The binding site on this DUF6593 domain-containing protein, from an unclassified Peniophora, posed a problem of mixed chemistry. Its strands and loops placed acidic and small polar side chains among hydrophobic ones, so a binder had to cover the nonpolar patches while accommodating the charges beside them. The starting design was a helical minibinder of 67 residues.

Target sequence: MRLIFSSDYLTDTVLLDDQNRQIYATTSSTFERHTEVLKFGYEGPSNLATVNFHNWSPDTIVMGGQELEAKAYLGKPSWLSSRRVFTAANGTAYEWNPEAIGNTWTLSFLNGPEVGRSHSRSLGLIGPNKHPPYLEFSDDPRVLGSLDELVVTYVYLRIRQEKQRRNRRNNALQ

Starting binder: DIFSRAFLRRMSRFANSGGPTKAEQRAFIRRGAREIAAEDPRYSERELYYATARYLKVFLVSARLRQ

Co-folded model of the target and the binder:
């Protein structure tokens, strides 16, 4: 299964499946402090989750009427690790793994195989394959049953990664 | 949720009404923000203006993608 981004802006996009159906969208407040993940239903998109970024307090994720501290929900295996582990509502445990360079994240079952991957935009400049950015997930029923949380966690992790990279660049210029 | 199902239905119908002008969009946003602020004390009219504008942008993009 694939979810294709309609734009390059993770905070301002629609995610479409392979049948061009609109499944999710994102929208963000000024300065990207609050990002909403919307889910499309029969009456159009509605709030699925809100991701809240803070400078001096923990990030939170509000989903299903519950406010979660992001660090508690997406735990690190060790304090030095860039990996994040979480257990979905269906009981399936996952690990998100960032690529050391670039924007790619891979998803695996915890202590198991890769079951998902992000793909950055390809312009086709070197290879034959021009494509938009997309998420790829296994058709395993456990993965498909976690899809909402996989999209929400990906959006959070990628935005946090971009904010951290921006902060490091700004500090280097001081 | 900030927005009722009824309001989200109104937004969907507005977004699919044949390409509303920027002036029509601003009027929809102001009216929606004012109406919700009158009934929901959790948010200011200004906060609701920006939230409605953000949601309407998603609905307009969604309508365009369906065409």
């Amino acid at each position: 299964m694939r979810l294709i981004f309609s734009s390059d802006y993770l905070t301002d996009t629609v995610l479409l499946d392979d049948q061009n159906r609109q499944i999710y969208a994102t929208t963000s407040s000024t300065f990207e402090r609050h990002t909403e993940v919307l889910k499309f239903g029969y009456e159009g998109p509605s709030n699925l989750a809100t991701v809240n970024f803070h400078n001096w307090s923990p990030d939170t994720i509000v989903m299903g009427g519950q406010e979660l501290e992001a660090k508690a929900y997406l735990g690190k295996p060790s304090w030095l690790s860039s990996r994040r582990v979480f257990t979905a509502a269906n009981g399936t445990a996952y690990e998100w793994n960032p690529e050391a360079i670039g924007n790619t994240w891979t998803l695996s079952f915890l202590n198991g195989p890769e079951v998902g991957r992000s793909h950055s935009r390809s312009l086709g400049l070197i290879g034959p394959n021009k494509h938009p950015p997309y998420l790829e997930f296994s058709d395993d029923p456990r993965v498909l049953g976690s899809l909402d949380e996989l999209v929400v966690t990906y959006v959070y992790l990628r935005i946090r990664q971009e904010k951290q990279r921006r902060n490091r660049r700004n500090n280097a210029l001081q | 949720d900030i927005f009722s199902r009824a309001f989200l239905r109104r937004m969907s119908r507005f977004a699919n009404s044949g390409g509303p002008t920027k002036a029509e969009q601003r009027a929809f946003i102001r009216r929606g923000a004012r109406e919700i602020a009158a009934e929901d004390p959790r948010y200011s009219e200004r906060e609701l203006y920006y939230a409605t504008a953000r949601y309407l942008k998603v609905f307009l993009v969604s309508a365009r993608l369906r065409q």

The binder's helix 1 lay against target E43 and S46, while helix 3 reached across target D12, V14, Q22, E36, L38, F40 and P45. Each variant was made from the best design so far, called the parent sequence, and compared with it. All structures were computed, and every gain, loss or tie was an estimate rather than a measurement.

## Variant 1: R66L

R66L ranked worse than the parent sequence. Binder R66, at the end of helix 3, only grazed target Q22, and leucine did the same. The contacts did not explain the decline.

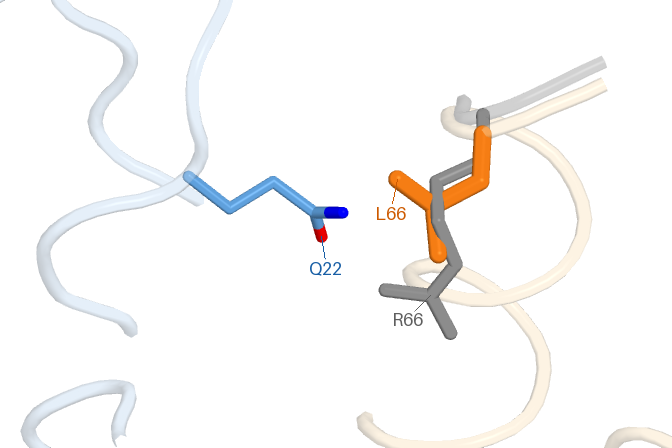
R66L beside target Q22, with the old side chain in gray, the new one in orange and target residues in blue. These views use one predicted model apiece and draw its polar contacts as dashes; the text follows the consensus of the predictions, so the two can differ.

## Variant 2: R5E

The helix 1 substitution R5E was predicted to weaken binding. Binder R5 had formed a salt bridge with target E43, whereas glutamate put a negative charge next to that carboxylate. Repulsion probably outweighed the packing that binder V58 gained against target P45.

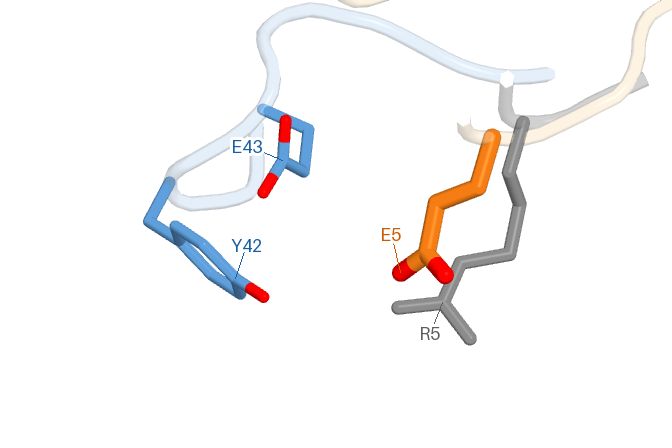
R5E with target Y42 and E43.

## Variant 3: D1F and L65A

Together, D1F and L65A ranked far worse, and no reliable binding pose emerged. In the parent sequence, the N-terminal D1 had just brushed target N47, while L65 in helix 3 rested on target V14 and Q22. Alanine may have been too small to cover that patch, but its effect could not be separated from that of D1F.

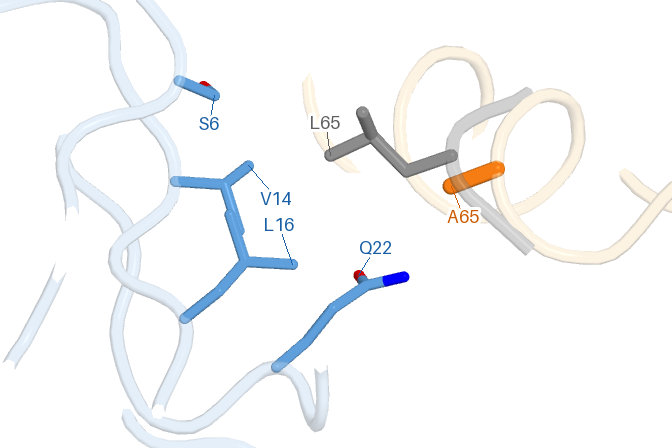
L65A, overlaid on the parent's pose, with target S6, V14, L16 and Q22.

## Variant 4: R54L

R54L was expected to reduce affinity sharply. In helix 3, arginine had lain against target S28 and S29 and formed a salt bridge with E36. Leucine kept the serine contacts and made a backbone hydrogen bond with target T27, but could not pair with E36. Binder Y55 also lost its hydrogen bond to E36, while L65 gained contact with target S6. A nonpolar side chain seemed a poor match for these polar surroundings.

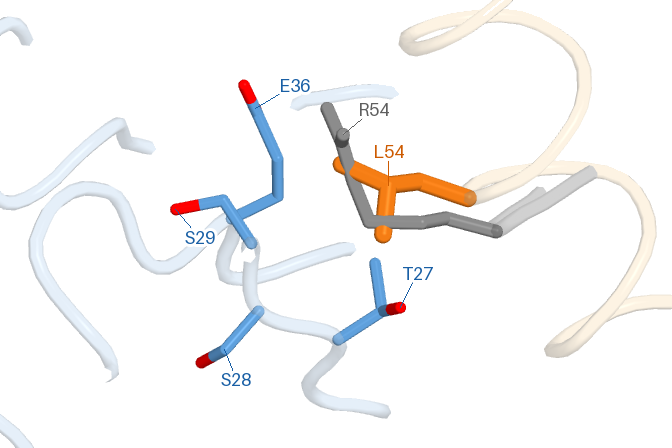
R54L with target T27, S28, S29 and E36.

## Variant 5: F59Y

F59Y was predicted to strengthen binding. Phenylalanine in helix 3 had packed against target P45, and tyrosine preserved that contact while hydrogen bonding to the proline's backbone. The added hydroxyl plausibly accounted for the gain, and this variant became the parent sequence.

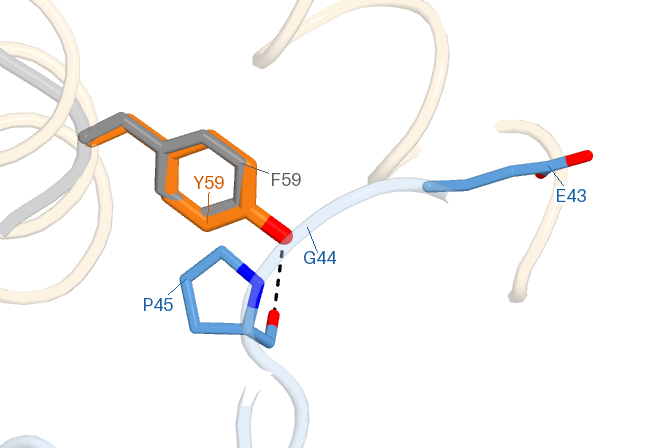
F59Y with target E43, G44 and P45.

## Variant 6: R54M and R66L

The combination of R54M and R66L ranked far worse. Where R54 had touched target S28 and S29, methionine lay against T27, S28 and E36, with a backbone hydrogen bond to T27. Position 66 stayed marginal to target Q22. Binder Y55 lost its hydrogen bond to E36, and L65 its packing on Q22. R66L had already ranked worse alone, so the decline could not be assigned wholly to methionine.

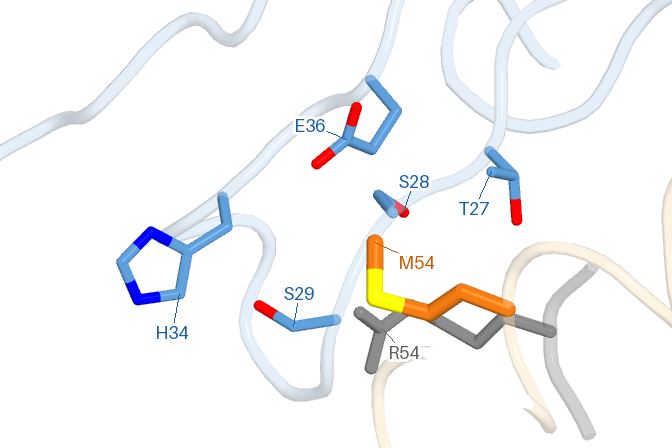
R54M with target T27, S28, S29, H34 and E36.

## Variant 7: Y55R

Y55R was expected to enhance affinity. Tyrosine in helix 3 had hydrogen bonded to target E36 and packed against E36 and L38. Arginine formed a salt bridge with E36 while retaining the L38 contact, which suggested that a long aliphatic stem with a positive tip suited this pair. Binder D1 also settled against target N47 and hydrogen bonded to its backbone, although this brought it near the like charge of E36. Y55R was carried forward alongside F59Y.

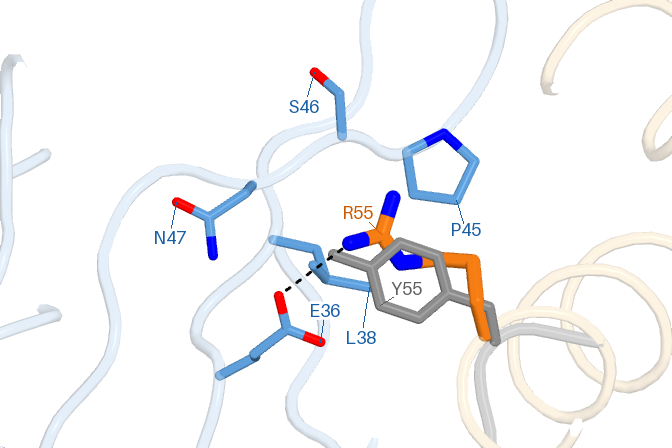
Y55R with target E36, L38, P45, S46 and N47.

## Variant 8: R5Q and L65I

Pairing R5Q with L65I was predicted to weaken binding. Glutamine gave up the salt bridge and packing of R5 with target E43, keeping only faint contact with E43 and S46. Isoleucine still covered target V14 and Q22, as leucine had. The visible loss was at position 5, but a cost from isoleucine's different shape could not be excluded.

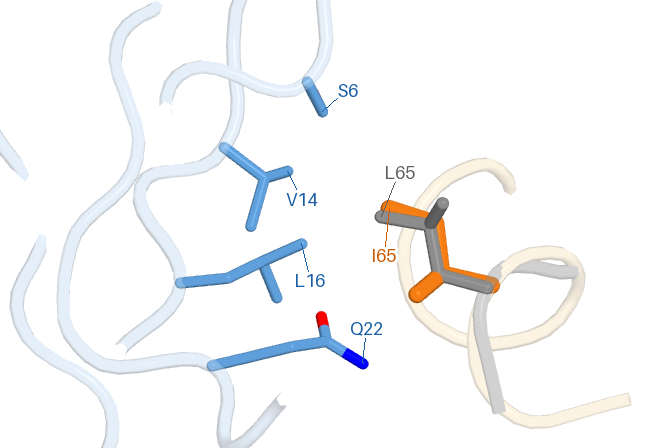
L65I with target S6, V14, L16 and Q22.

## Variant 9: R54V

R54V ranked far below the parent sequence. Arginine's contact with target S29 gave way to valine's with T27, and binder L65 lost its packing on target Q22. R54 had no salt bridge in this parent, so a broken ion pair could not be the explanation. As with leucine and methionine, the shift toward T27 hinted that the replacement changed how helix 3 was seated.

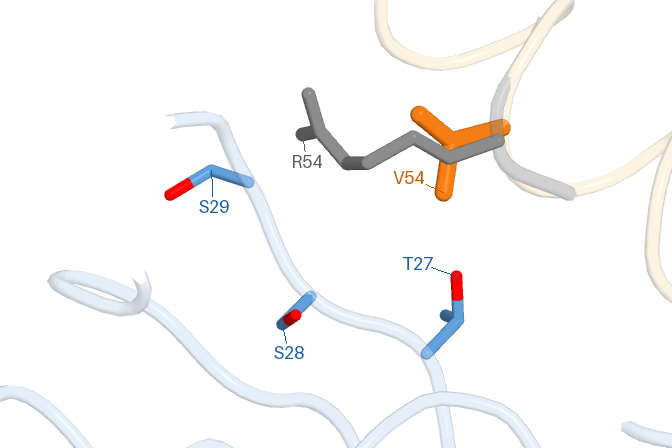
R54V with target T27, S28 and S29.

## Variant 10: S12K and Y59F

S12K with Y59F ranked better. Binder S12 in helix 1 had made no consistent target contact, whereas the longer lysine hydrogen bonded to the backbone of target Y42. Restoring F59 removed tyrosine's hydrogen bonds to the backbone of target E43 and P45 but kept its packing on G44 and P45. Binder R55 now hydrogen bonded to the P45 backbone, perhaps compensating for the missing hydroxyl. Neither substitution was tested alone in this parent, and both were carried forward.

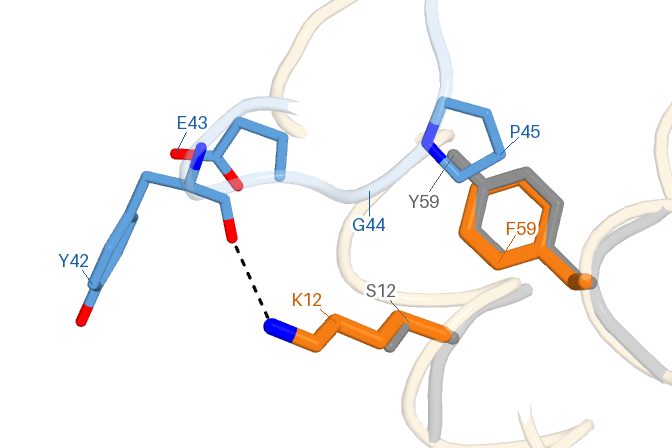
Y59F and S12K with target Y42, E43, G44 and P45.

## Variant 11: D1S

D1S was predicted to weaken binding greatly. Aspartate had packed against target N47 and hydrogen bonded to its backbone, while serine made no lasting contact. Anchoring the N terminus apparently mattered more than relieving the like-charge approach to target E36.

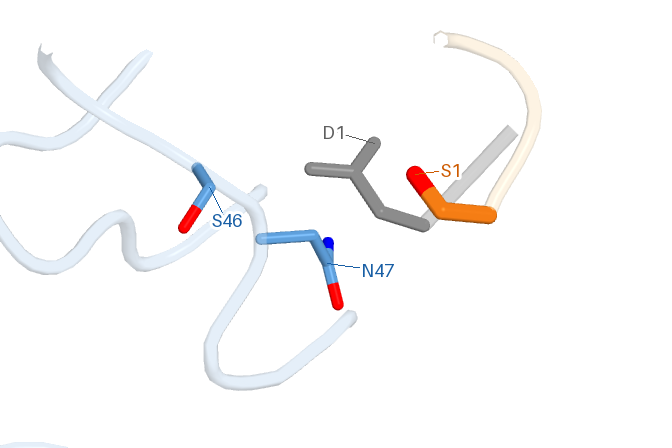
D1S with target S46 and N47.

## Variant 12: L8P

A large drop in affinity was expected for L8P. Leucine had rested on target S46, and with proline the binder could not be placed with confidence. Proline lacks a backbone amide hydrogen, so it may have distorted helix 1 as well as removing the leucine contact.

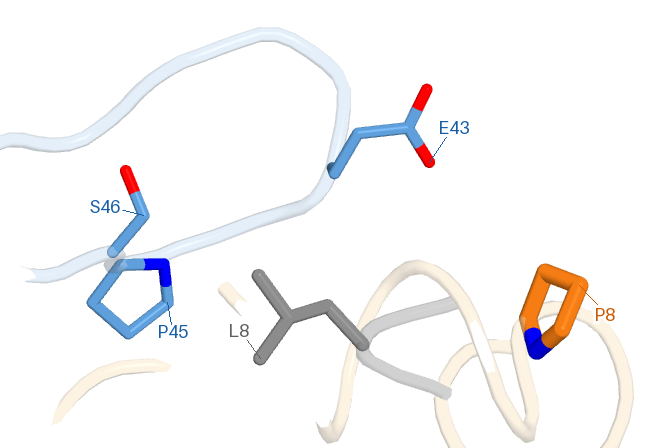
L8P, overlaid on the parent's pose, with target E43, P45 and S46.

## Variant 13: R55T

R55T ranked far worse and yielded no dependable pose. Arginine had linked target E36, L38 and the P45 backbone through charge, packing and hydrogen bonding. Threonine was probably too short to span a site that both tyrosine and arginine had reached across.

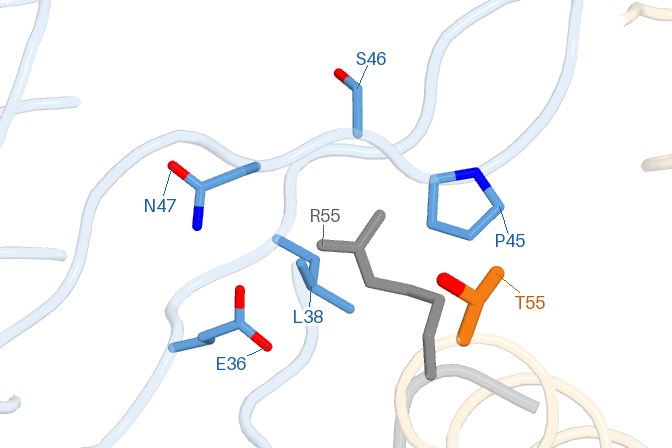
R55T, overlaid on the parent's pose, with target E36, L38, P45, S46 and N47.

## Variant 14: R5P

R5P left predicted affinity essentially unchanged and was not kept. In this parent, R5 packed against target E43 without a salt bridge, and proline preserved that packing. Its place near the start of helix 1 may have made proline easier to accommodate than at position 8.

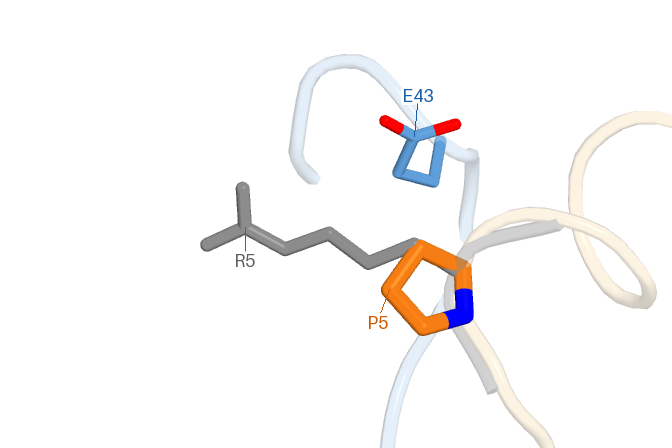
R5P with target E43.

## Variant 15: L65V

With L65V, predicted binding was much weaker. Leucine had covered target V14 and Q22, but valine lost V14 and scarcely reached Q22. Hydrophobic character without sufficient length appeared inadequate here.

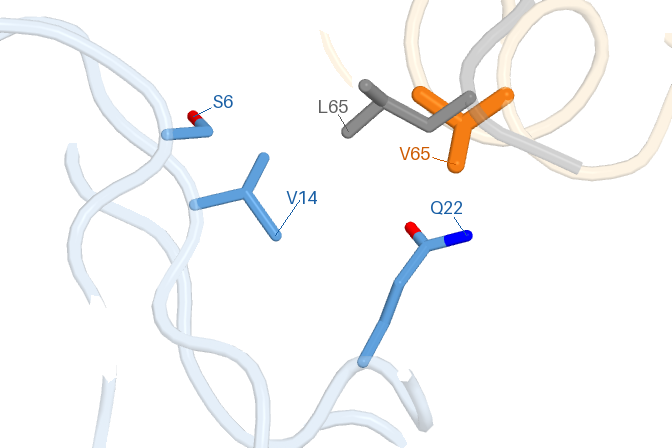
L65V with target S6, V14 and Q22.

## Variant 16: D1P and R54S

D1P and R54S together ranked far worse, leaving the pose uncertain. They replaced the aspartate that held target N47 and the arginine that lay against target S29. Both positions had been sensitive to single substitutions, so either change could have been responsible.

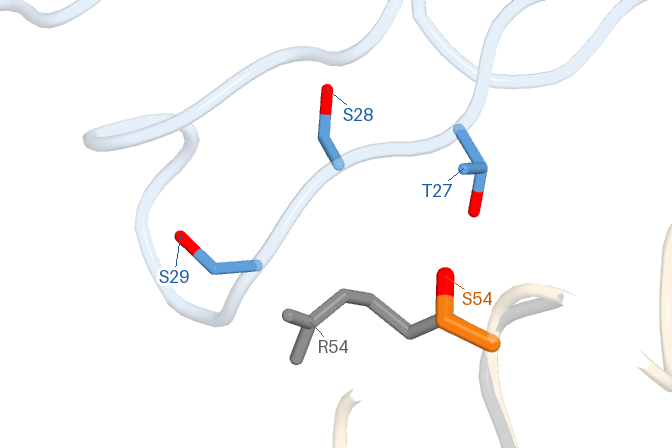
R54S, overlaid on the parent's pose, with target T27, S28 and S29.

## Variant 17: L65G

L65G was expected to reduce affinity substantially. Without the leucine side chain, contact with target V14 disappeared and only a trace remained with Q22. Glycine may also have loosened the helix, but the similar result with valine pointed to lost packing.

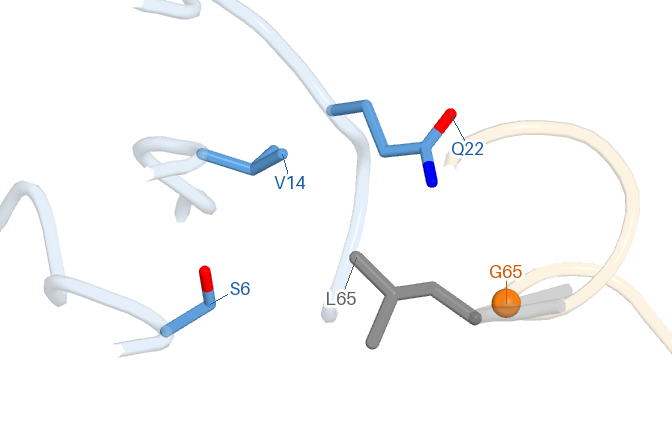
L65G with target S6, V14 and Q22.

## What the predictions favored

The best design was variant 10, which ranked far better than the start and had a confidently predicted interface. It carried S12K and Y55R, with position 59 back at phenylalanine.

Final binder: DIFSRAFLRRMKRFANSGGPTKAEQRAFIRRGAREIAAEDPRYSERELYYATARRLKVFLVSARLRQ

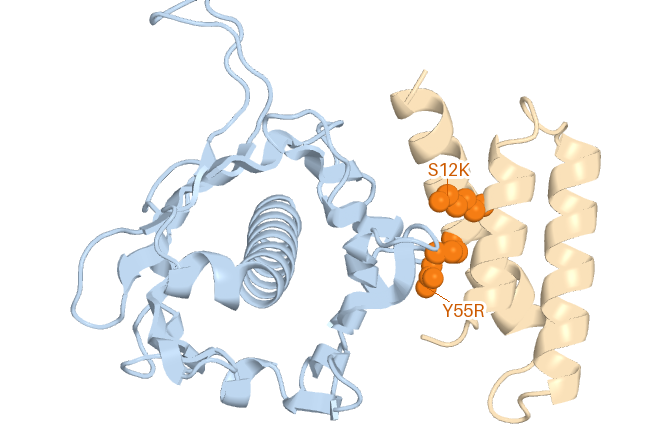
The final complex, with the target in pale blue, the binder in pale orange and side chains that differ from the start as orange spheres.

On helix 3, the predictions favored a long, positive side chain at 55 to join target E36, L38 and P45, and arginine at 54 beside target S29. Position 65 needed a hydrophobic side chain reaching target V14 and Q22, with leucine the best supported. An aromatic ring at 59 covered target G44 and P45, and its hydroxyl was dispensable in the design carrying K12 and R55.

At the binder's other end, the predictions favored D1 against target N47 and L8 against S46, while K12 reached the Y42 backbone, though its contribution was never isolated. Other binder residues supported the modelled interface but went untested: R9 paired with target E43, K57 paired with D12, V58 packed on T27, L38 and P45, and S62 engaged Q22 and F40.

The changes to avoid, by these predictions, were a negative charge at 5, proline at 8, serine at 1, nonpolar replacements at 54, short side chains at 55 or 65, and leucine at 66.